# Designing a minibinder against an actinomycete STAS domain

This site mixes exposed hydrophobic side chains with a run of aspartates and an arginine, so a binder has to cover greasy patches without stranding the charges beside them. The target is a STAS domain-containing protein from Actinomycetota, and the binder is a helical protein of 91 residues. All structures and binding outcomes here come from computation, not measurement.

Target sequence: MPSPILIASTDIDRRLLVMTVDGPLVDPDHLEALRLVVPAVPAGHSLIVDVSGVSGFSHEAIAALRSVARDAVETGQTFVVVCSDLDRRTDLVLADLDTLVPVVAAVEQAIPFTSTAA

Starting binder sequence: MLSFAARFLEAFIEEVAGAESEEEAAERYKRYVRDGAEAIEEVGAKYTDDPATRGRIGQFALRGIKSILKEVSPEKFDRFEEKLRRRLRRQ

Structure prediction before any mutation:
């Protein structure tokens, strides 16, 4: 089975770090990398984790996403989860991820949550 | 609108009551949350293309339907949540 791809990109104009996850999110090394993303966010940037390419969420993946969300809330880091598939997005909402951070269908929908000045 | 909402809730109650296991009830609960949210998002799509507004509608729809259906059958919802957590832990 191919490993998930974790791709990080920045959008300088919008001050965003977007981490895109594509493929199964089960490898412990990738889950750990996800858990450590908040301290890696450049100063003044907002964080988006786009999990639209993940086919399903294990307990460990949900725990990792919730851990990132808790870290973001505790440090005041703006963080939004993007998941384009409604069925999988419903799984995230039923796991109460949406009580910690916004969960939306597209990066374009995440932008309003990433800035108080933009 | 009222007739549609009443039928949706009646169907949800009947589907949950007819479930033969907590796993089946949890699957039906998820389906109703998803389908209810989809209907709301489809209405939003008829009136706006603005991504900010669409994002707020989508987030409101999923959270709102979840909250409403939780209040309709509190005892079964508690069991749904526990069963769902167990399924997610298995992986």
């Amino acid at each position: 089975m191919p490993s998930p791809i974790l791709i990080a990109s920045t959008d300088i104009d919008r001050r965003l770090l977007v981490m895109t996850v594509d493929g199964p999110l089960v490898d412990p090394d990738h889950l750990e990398a996800l858990r450590l993303v908040v301290p890696a966010v450049p100063a003044g940037h907002s964080l988006i984790v786009d999990v639209s390419g993940v086919s399903g969420f294990s307990h460990e993946a949900i725990a990792a996403l919730r851990s990132v969300a808790r870290d973001a809330v505790e440090t005041g880091q703006t963080f939004v989860v993007v998941c384009s598939d409604l069925d999988r997005r419903t799984d995230l909402v039923l796991a109460d991820l949406d009580t910690l951070v916004p969960v939306v269908a597209a990066v374009e929908q995440a932008i309003p949550f990433t800035s108080t000045a933009a | 609108m009222l007739s549609f909402a009443a039928r949706f809730l009646e169907a949800f109650i009947e589907e949950v009551a007819g479930a033969e296991s907590e796993e089946e009830a949890a699957e039906r609960y998820k389906r109703y949350v998803r389908d209810g949210a989809e209907a709301i998002e489809e209405v939003g799509a008829k009136y706006t293309d603005d991504p900010a507004t669409r994002g707020r509608i989508g987030q409101f729809a999923l959270r709102g339907i979840k909250s409403i259906l939780k209040e309709v059958s509190p005892e079964k919802f508690d069991r749904f949540e526990e069963k769902l957590r167990r399924r997610l832990r298995r992986q």

Binder helices 2 and 3 initially face the target. Each candidate is made from the best design so far and compared with it, and every substitution is in the binder.

## 1. R54L, L62Y and L84H

In helix 3, R54 grazes target Q109, while L62 packs against target L86, R89, T90 and V93. L84, in helix 4, has no steady contact. The candidate is predicted to bind more weakly.

L54 still grazes Q109, and H84 reaches target L94. Y62 hydrogen-bonds to T90 but loses L86 and R89, and binder R63 loses its salt bridge to target D98. The ring may fit less well than leucine.

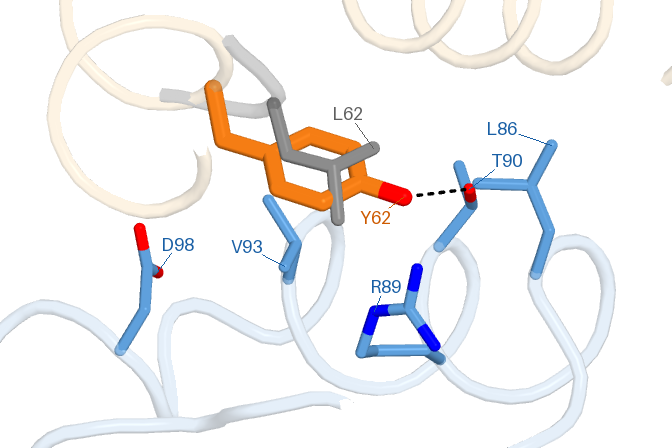
L62Y near target L86, R89, T90 and V93, with the old side chain gray, the new one orange and target residues blue. Only one of the repeated predictions is pictured each time, with dashes for its possible hydrogen bonds; some don't hold up in repeat predictions, and the text doesn't count them.

## 2. G18A, E38K and Q59V

G18 lies off the interface in helix 1, E38 in helix 2 touches target L86, and Q59 in helix 3 rests on target P102. This combination is predicted to bind more tightly, and all three substitutions carry forward.

A18 makes no steady contact, K38 keeps L86, and V59 meets target F113. Valine plausibly suits that aromatic surface, and lysine the acidic neighborhood, though their effects cannot be separated. Binder E81 now sits near a like charge, target D96.

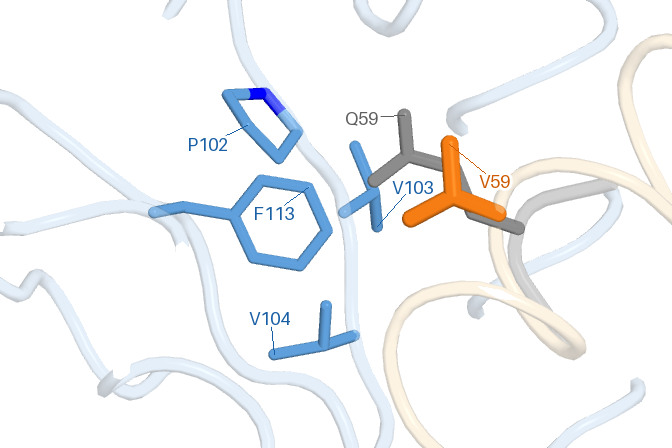
Q59V with target P102, V103, V104 and F113.

## 3. G55L, K66R and L88M

G55 in helix 3 skims target V104, Q109 and F113, and L88 in helix 4 brushes target F57 through H59. K66, in helix 3, packs on target V93 and L94, hydrogen-bonds to the V93 backbone and forms salt bridges with target D96 and D98.

The variant is predicted to bind far more weakly, with no reliable pose. Leucine may crowd the space at 55, or arginine may fit poorly into lysine's network.

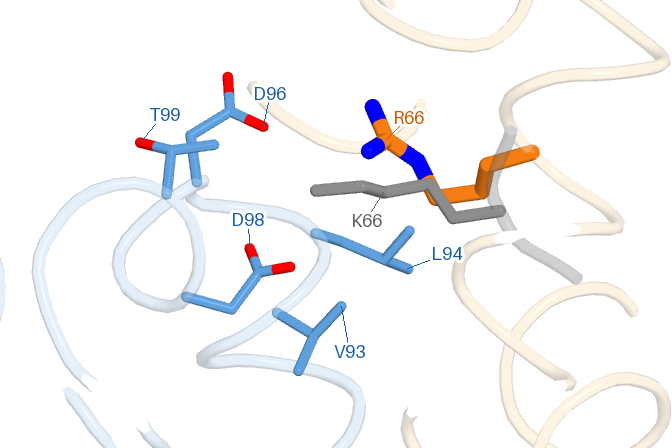
K66R overlaid on the earlier pose, near target V93, L94, D96 and D98.

## 4. V59E, K66E and L84E

Glutamate replaces V59 on target F113, K66 between the target aspartates, and L84, which now touches target L94. The model expects much weaker binding and cannot place the binder confidently.

E66 would probably repel D96 and D98, while the other two put charge against hydrophobic surface.

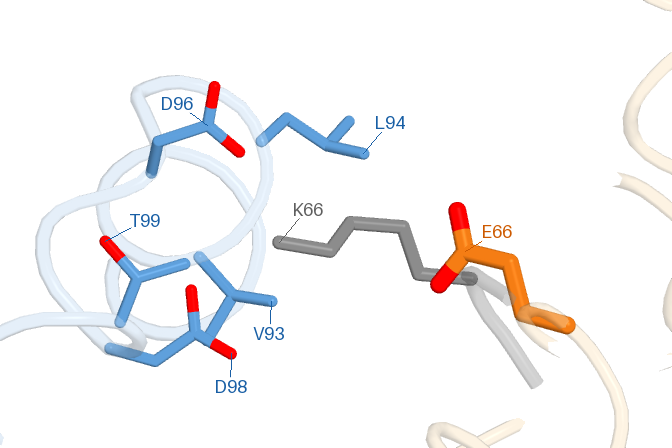
K66E laid onto the earlier pose, near target V93, D96 and D98.

## 5. K38R and L62E

K38 touches target L86, and L62 covers target L86, R89, T90 and V93. Predicted binding becomes far weaker, and no convincing pose emerges.

K38R preserves charge, so I suspect L62E more: partly burying a carboxylate against V93 should be costly.

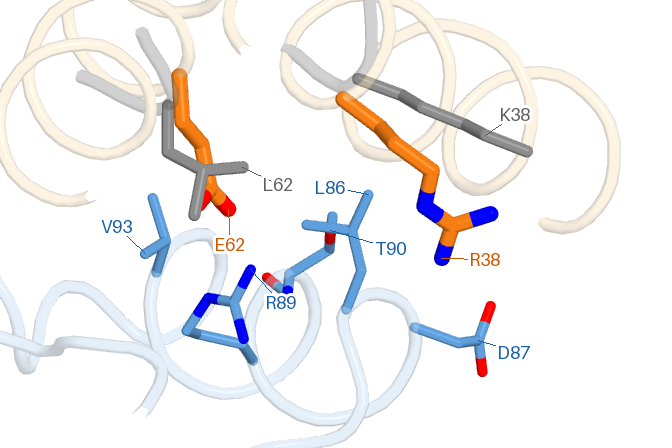
L62E and K38R on the earlier pose, with target L86, D87, R89, T90 and V93.

## 6. R34E, R54K and L84A

R34 in helix 2 packs on target L86, D87 and T90, forming a salt bridge with D87. R54 grazes target Q109, and L84 touches target L94. This candidate is predicted to bind much more weakly and has no dependable pose.

Reversing the charge beside D87 is the likeliest cause, although alanine at 84 may also give up packing.

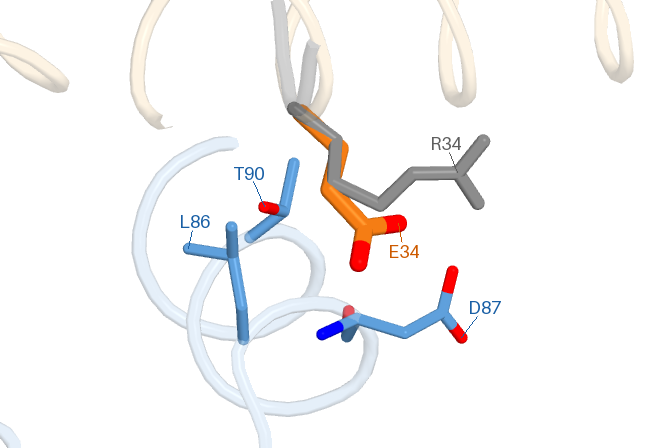
R34E superimposed on the earlier pose, beside target L86, D87 and T90.

## 7. E41K, A52I and E81K

E41 in helix 2 pairs with target R89, A52 in helix 3 touches target P112, and E81 in helix 4 lies near target D96. The prediction is for far weaker binding, with the placement uncertain.

K81 could relieve a repulsion, but K41 would exchange a salt bridge for one, and isoleucine may be too large against P112.

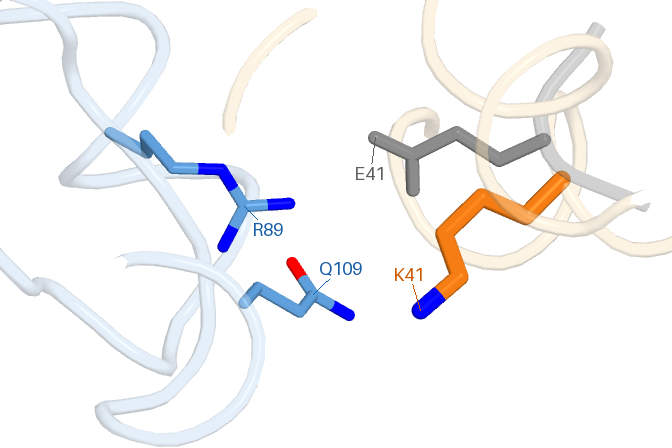
E41K placed on the earlier pose, with target R89 and Q109.

## 8. K30V and P74E

K30 in helix 2 packs on target L94 and forms salt bridges with target D87 and D91. P74 in helix 3 has no steady contact. The pair is predicted to bind more tightly, and both are kept.

V30 touches only L94, and E74 stays off the interface. Binder R34 gives up packing on target L86 and D87 to pair with D91 and touch L94, while binder V33 shifts from target T90 toward L94. Better coverage of that leucine may outweigh the lost lysine bridges, though removing a proline could also help the fold.

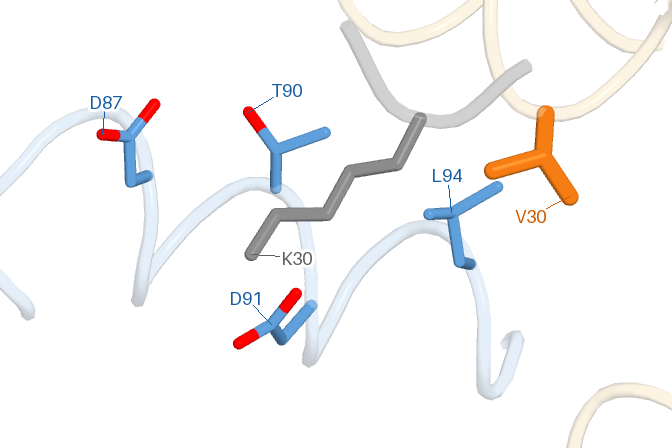
K30V among target D87, T90, D91 and L94.

## 9. P51Y and R63K

In helix 3, P51 rests on target E108 and Q109, while R63 packs on target D98 and hydrogen-bonds to its backbone. Binding is predicted to be much weaker.

Y51 touches target A106 instead, and K63 keeps the packing without the hydrogen bond. Binder R54 loses Q109 and binder V59 loses target P102, suggesting that this stretch of helix is displaced.

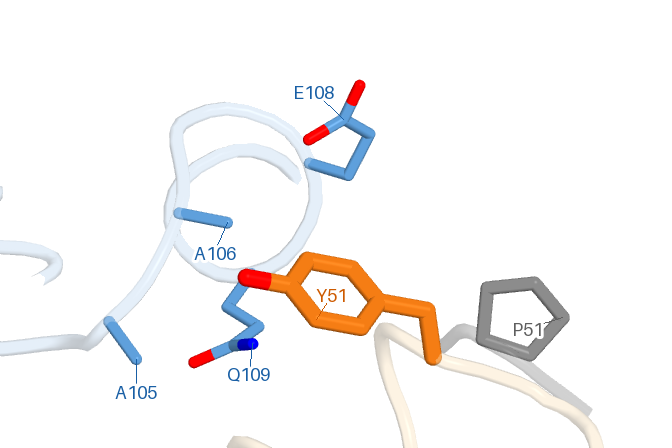
P51Y near target A106, E108 and Q109, with the old binder laid onto the new pose.

## 10. R56L, F60E and R63F

Along helix 3, R56 contacts target P112, F60 packs on target F113, and R63 bonds to the target D98 backbone. The result is predicted to bind far more weakly, without a trustworthy pose.

Glutamate would forfeit aromatic packing at 60, and phenylalanine cannot donate arginine's hydrogen bond at 63. Either could matter.

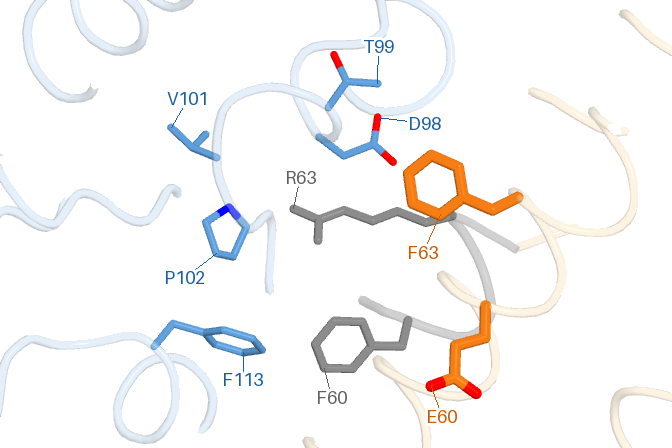
R63F and F60E overlaid on the earlier pose, near target D98, P102 and F113.

## 11. A37G, V59T and L62V

A37 in helix 2 brushes target L86 and T90. V59 covers target P102 and F113, and L62 now packs on target V93. Modelled binding is far weaker, with no secure pose.

Small changes may add up: glycine destabilizes helices, threonine brings polarity to a hydrophobic contact, and valine has less reach than leucine.

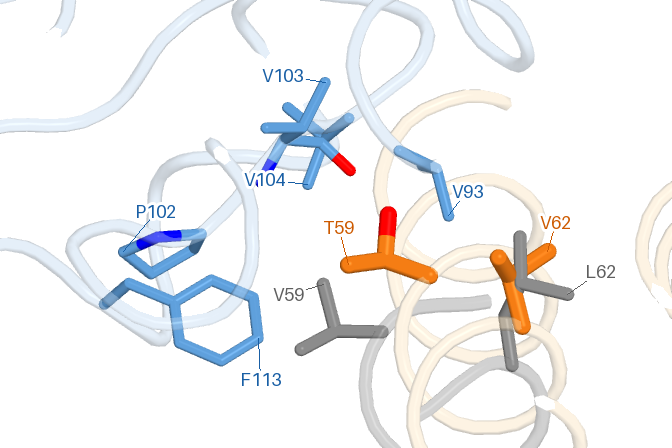
V59T and L62V on the earlier pose, with target V93, P102 and F113.

## 12. V30W and G55W

V30 sits against target L94, and G55 skims target V104, Q109 and F113. With both tryptophans, the design is expected to bind much more weakly and cannot be positioned reliably.

Both bulky replacements for G55 have accompanied large losses, which hints at little room there, though neither was tested alone.

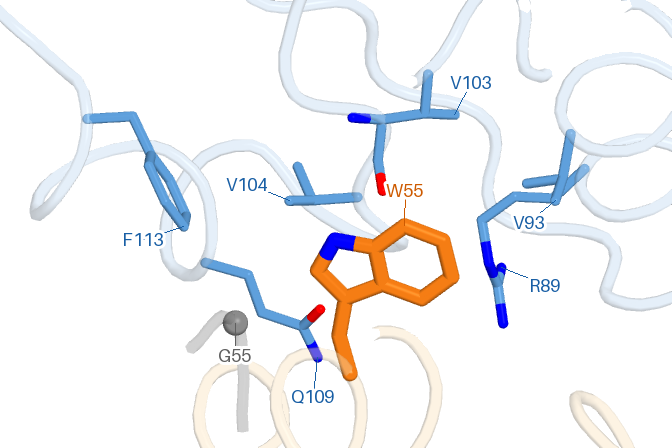
G55W laid onto the earlier pose, near target V104, Q109 and F113.

## 13. Y29L and K70A

Y29 in helix 2 packs on target L94, and K70 in helix 3 forms a salt bridge with target D96. Much weaker binding is predicted, and the pose is unresolved.

Alanine cannot keep that bridge, and leucine may cover L94 less fully than tyrosine.

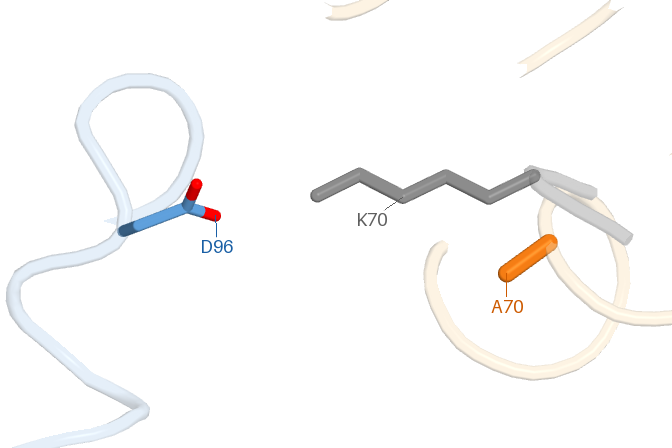
K70A beside target D96.

## 14. Y47L, S73A and K83A

Y47 in helix 2, S73 in helix 3 and K83 in helix 4 all lack steady target contacts. The candidate is predicted to bind more tightly and becomes the best design so far.

The replacements make no steady contacts either, so the interface does not explain the gain. Alanine and leucine favor helices and might steady the fold.

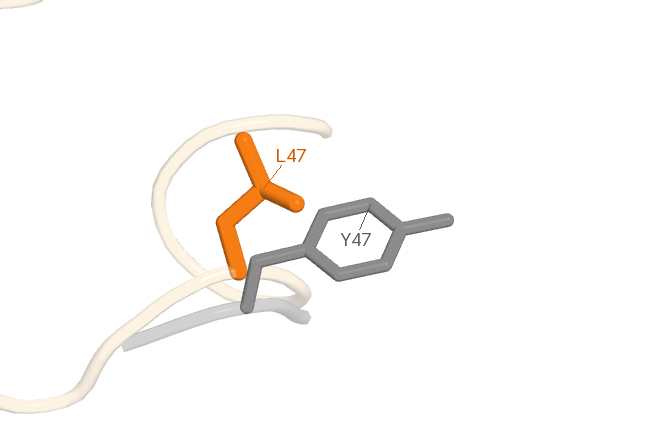
Y47L, with no target residue close enough to draw.

## 15. R34L and V59A

R34 bonds to the target D87 backbone, pairs with target D91 and packs on target T90 and L94. V59 covers target P102 and F113. This variant is predicted to bind far more weakly.

L34 packs on D87 and T90 without polar bonds, and A59 only grazes F113. Binder R54 and F60 lose their packing and binder R63 its hydrogen bond, so both helices probably sit less snugly.

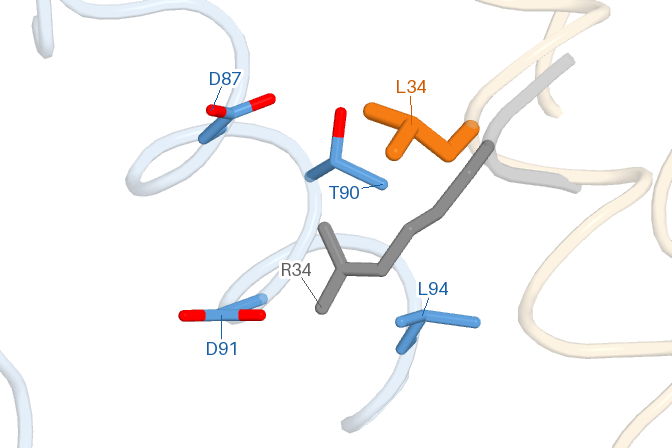
R34L with target D87, T90, D91 and L94.

## 16. D78E and E81L

D78 lies in a loop without steady target contact, and E81 is near the like-charged target D96. The model predicts much weaker binding.

Neither new residue makes steady contact. The apparent repulsion disappears, as does binder R34's hydrogen bond to the target D87 backbone, but these changes hardly explain so large a drop.

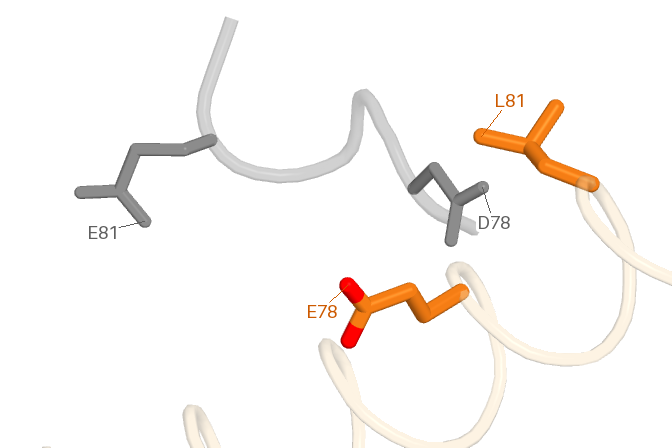
E81L and D78E, with the old binder laid onto the new pose and no target residue near enough to draw.

## What the target wants

The best design overall is candidate 14, carrying G18A, K30V, E38K, Y47L, Q59V, S73A, P74E and K83A. It is predicted to bind far more tightly than the start, with a confidently modelled interface.

Final binder sequence: MLSFAARFLEAFIEEVAAAESEEEAAERYVRYVRDGAKAIEEVGAKLTDDPATRGRIGVFALRGIKSILKEVAEEKFDRFEEALRRRLRRQ

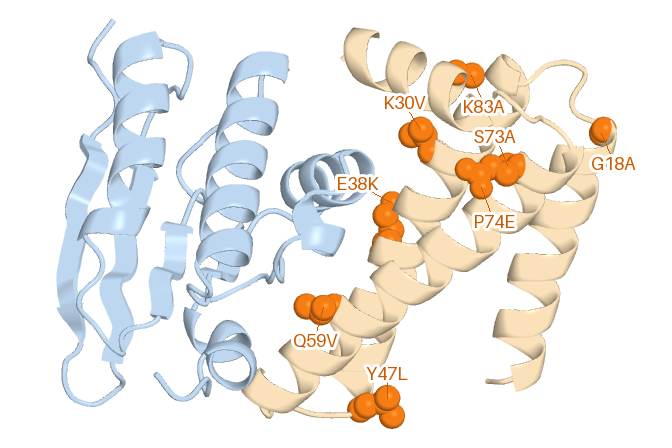
The final complex, with the target pale blue, the binder pale orange and side chains that differ from the start as orange spheres.

Because substitutions came in groups, single-position preferences remain inferences. The predictions favor hydrophobic coverage of target L94 by binder Y29, V30, V33 and L88, of target V93 by binder L62, and of target P102 and F113 by binder V59, with F60 also on F113.

Around those patches, they favor complementary charge: binder R34 for target D87 and D91, R63 and K66 for target D98, K66 and K70 for target D96, and E41 for target R89.

They disfavor reversing those charges, putting carboxylates on the hydrophobic contacts, shortening the side chains at binder 59 or 62, and adding bulk at binder 51, 52 or 55. Even removing an apparent repulsion, as at binder E81, need not improve predicted binding.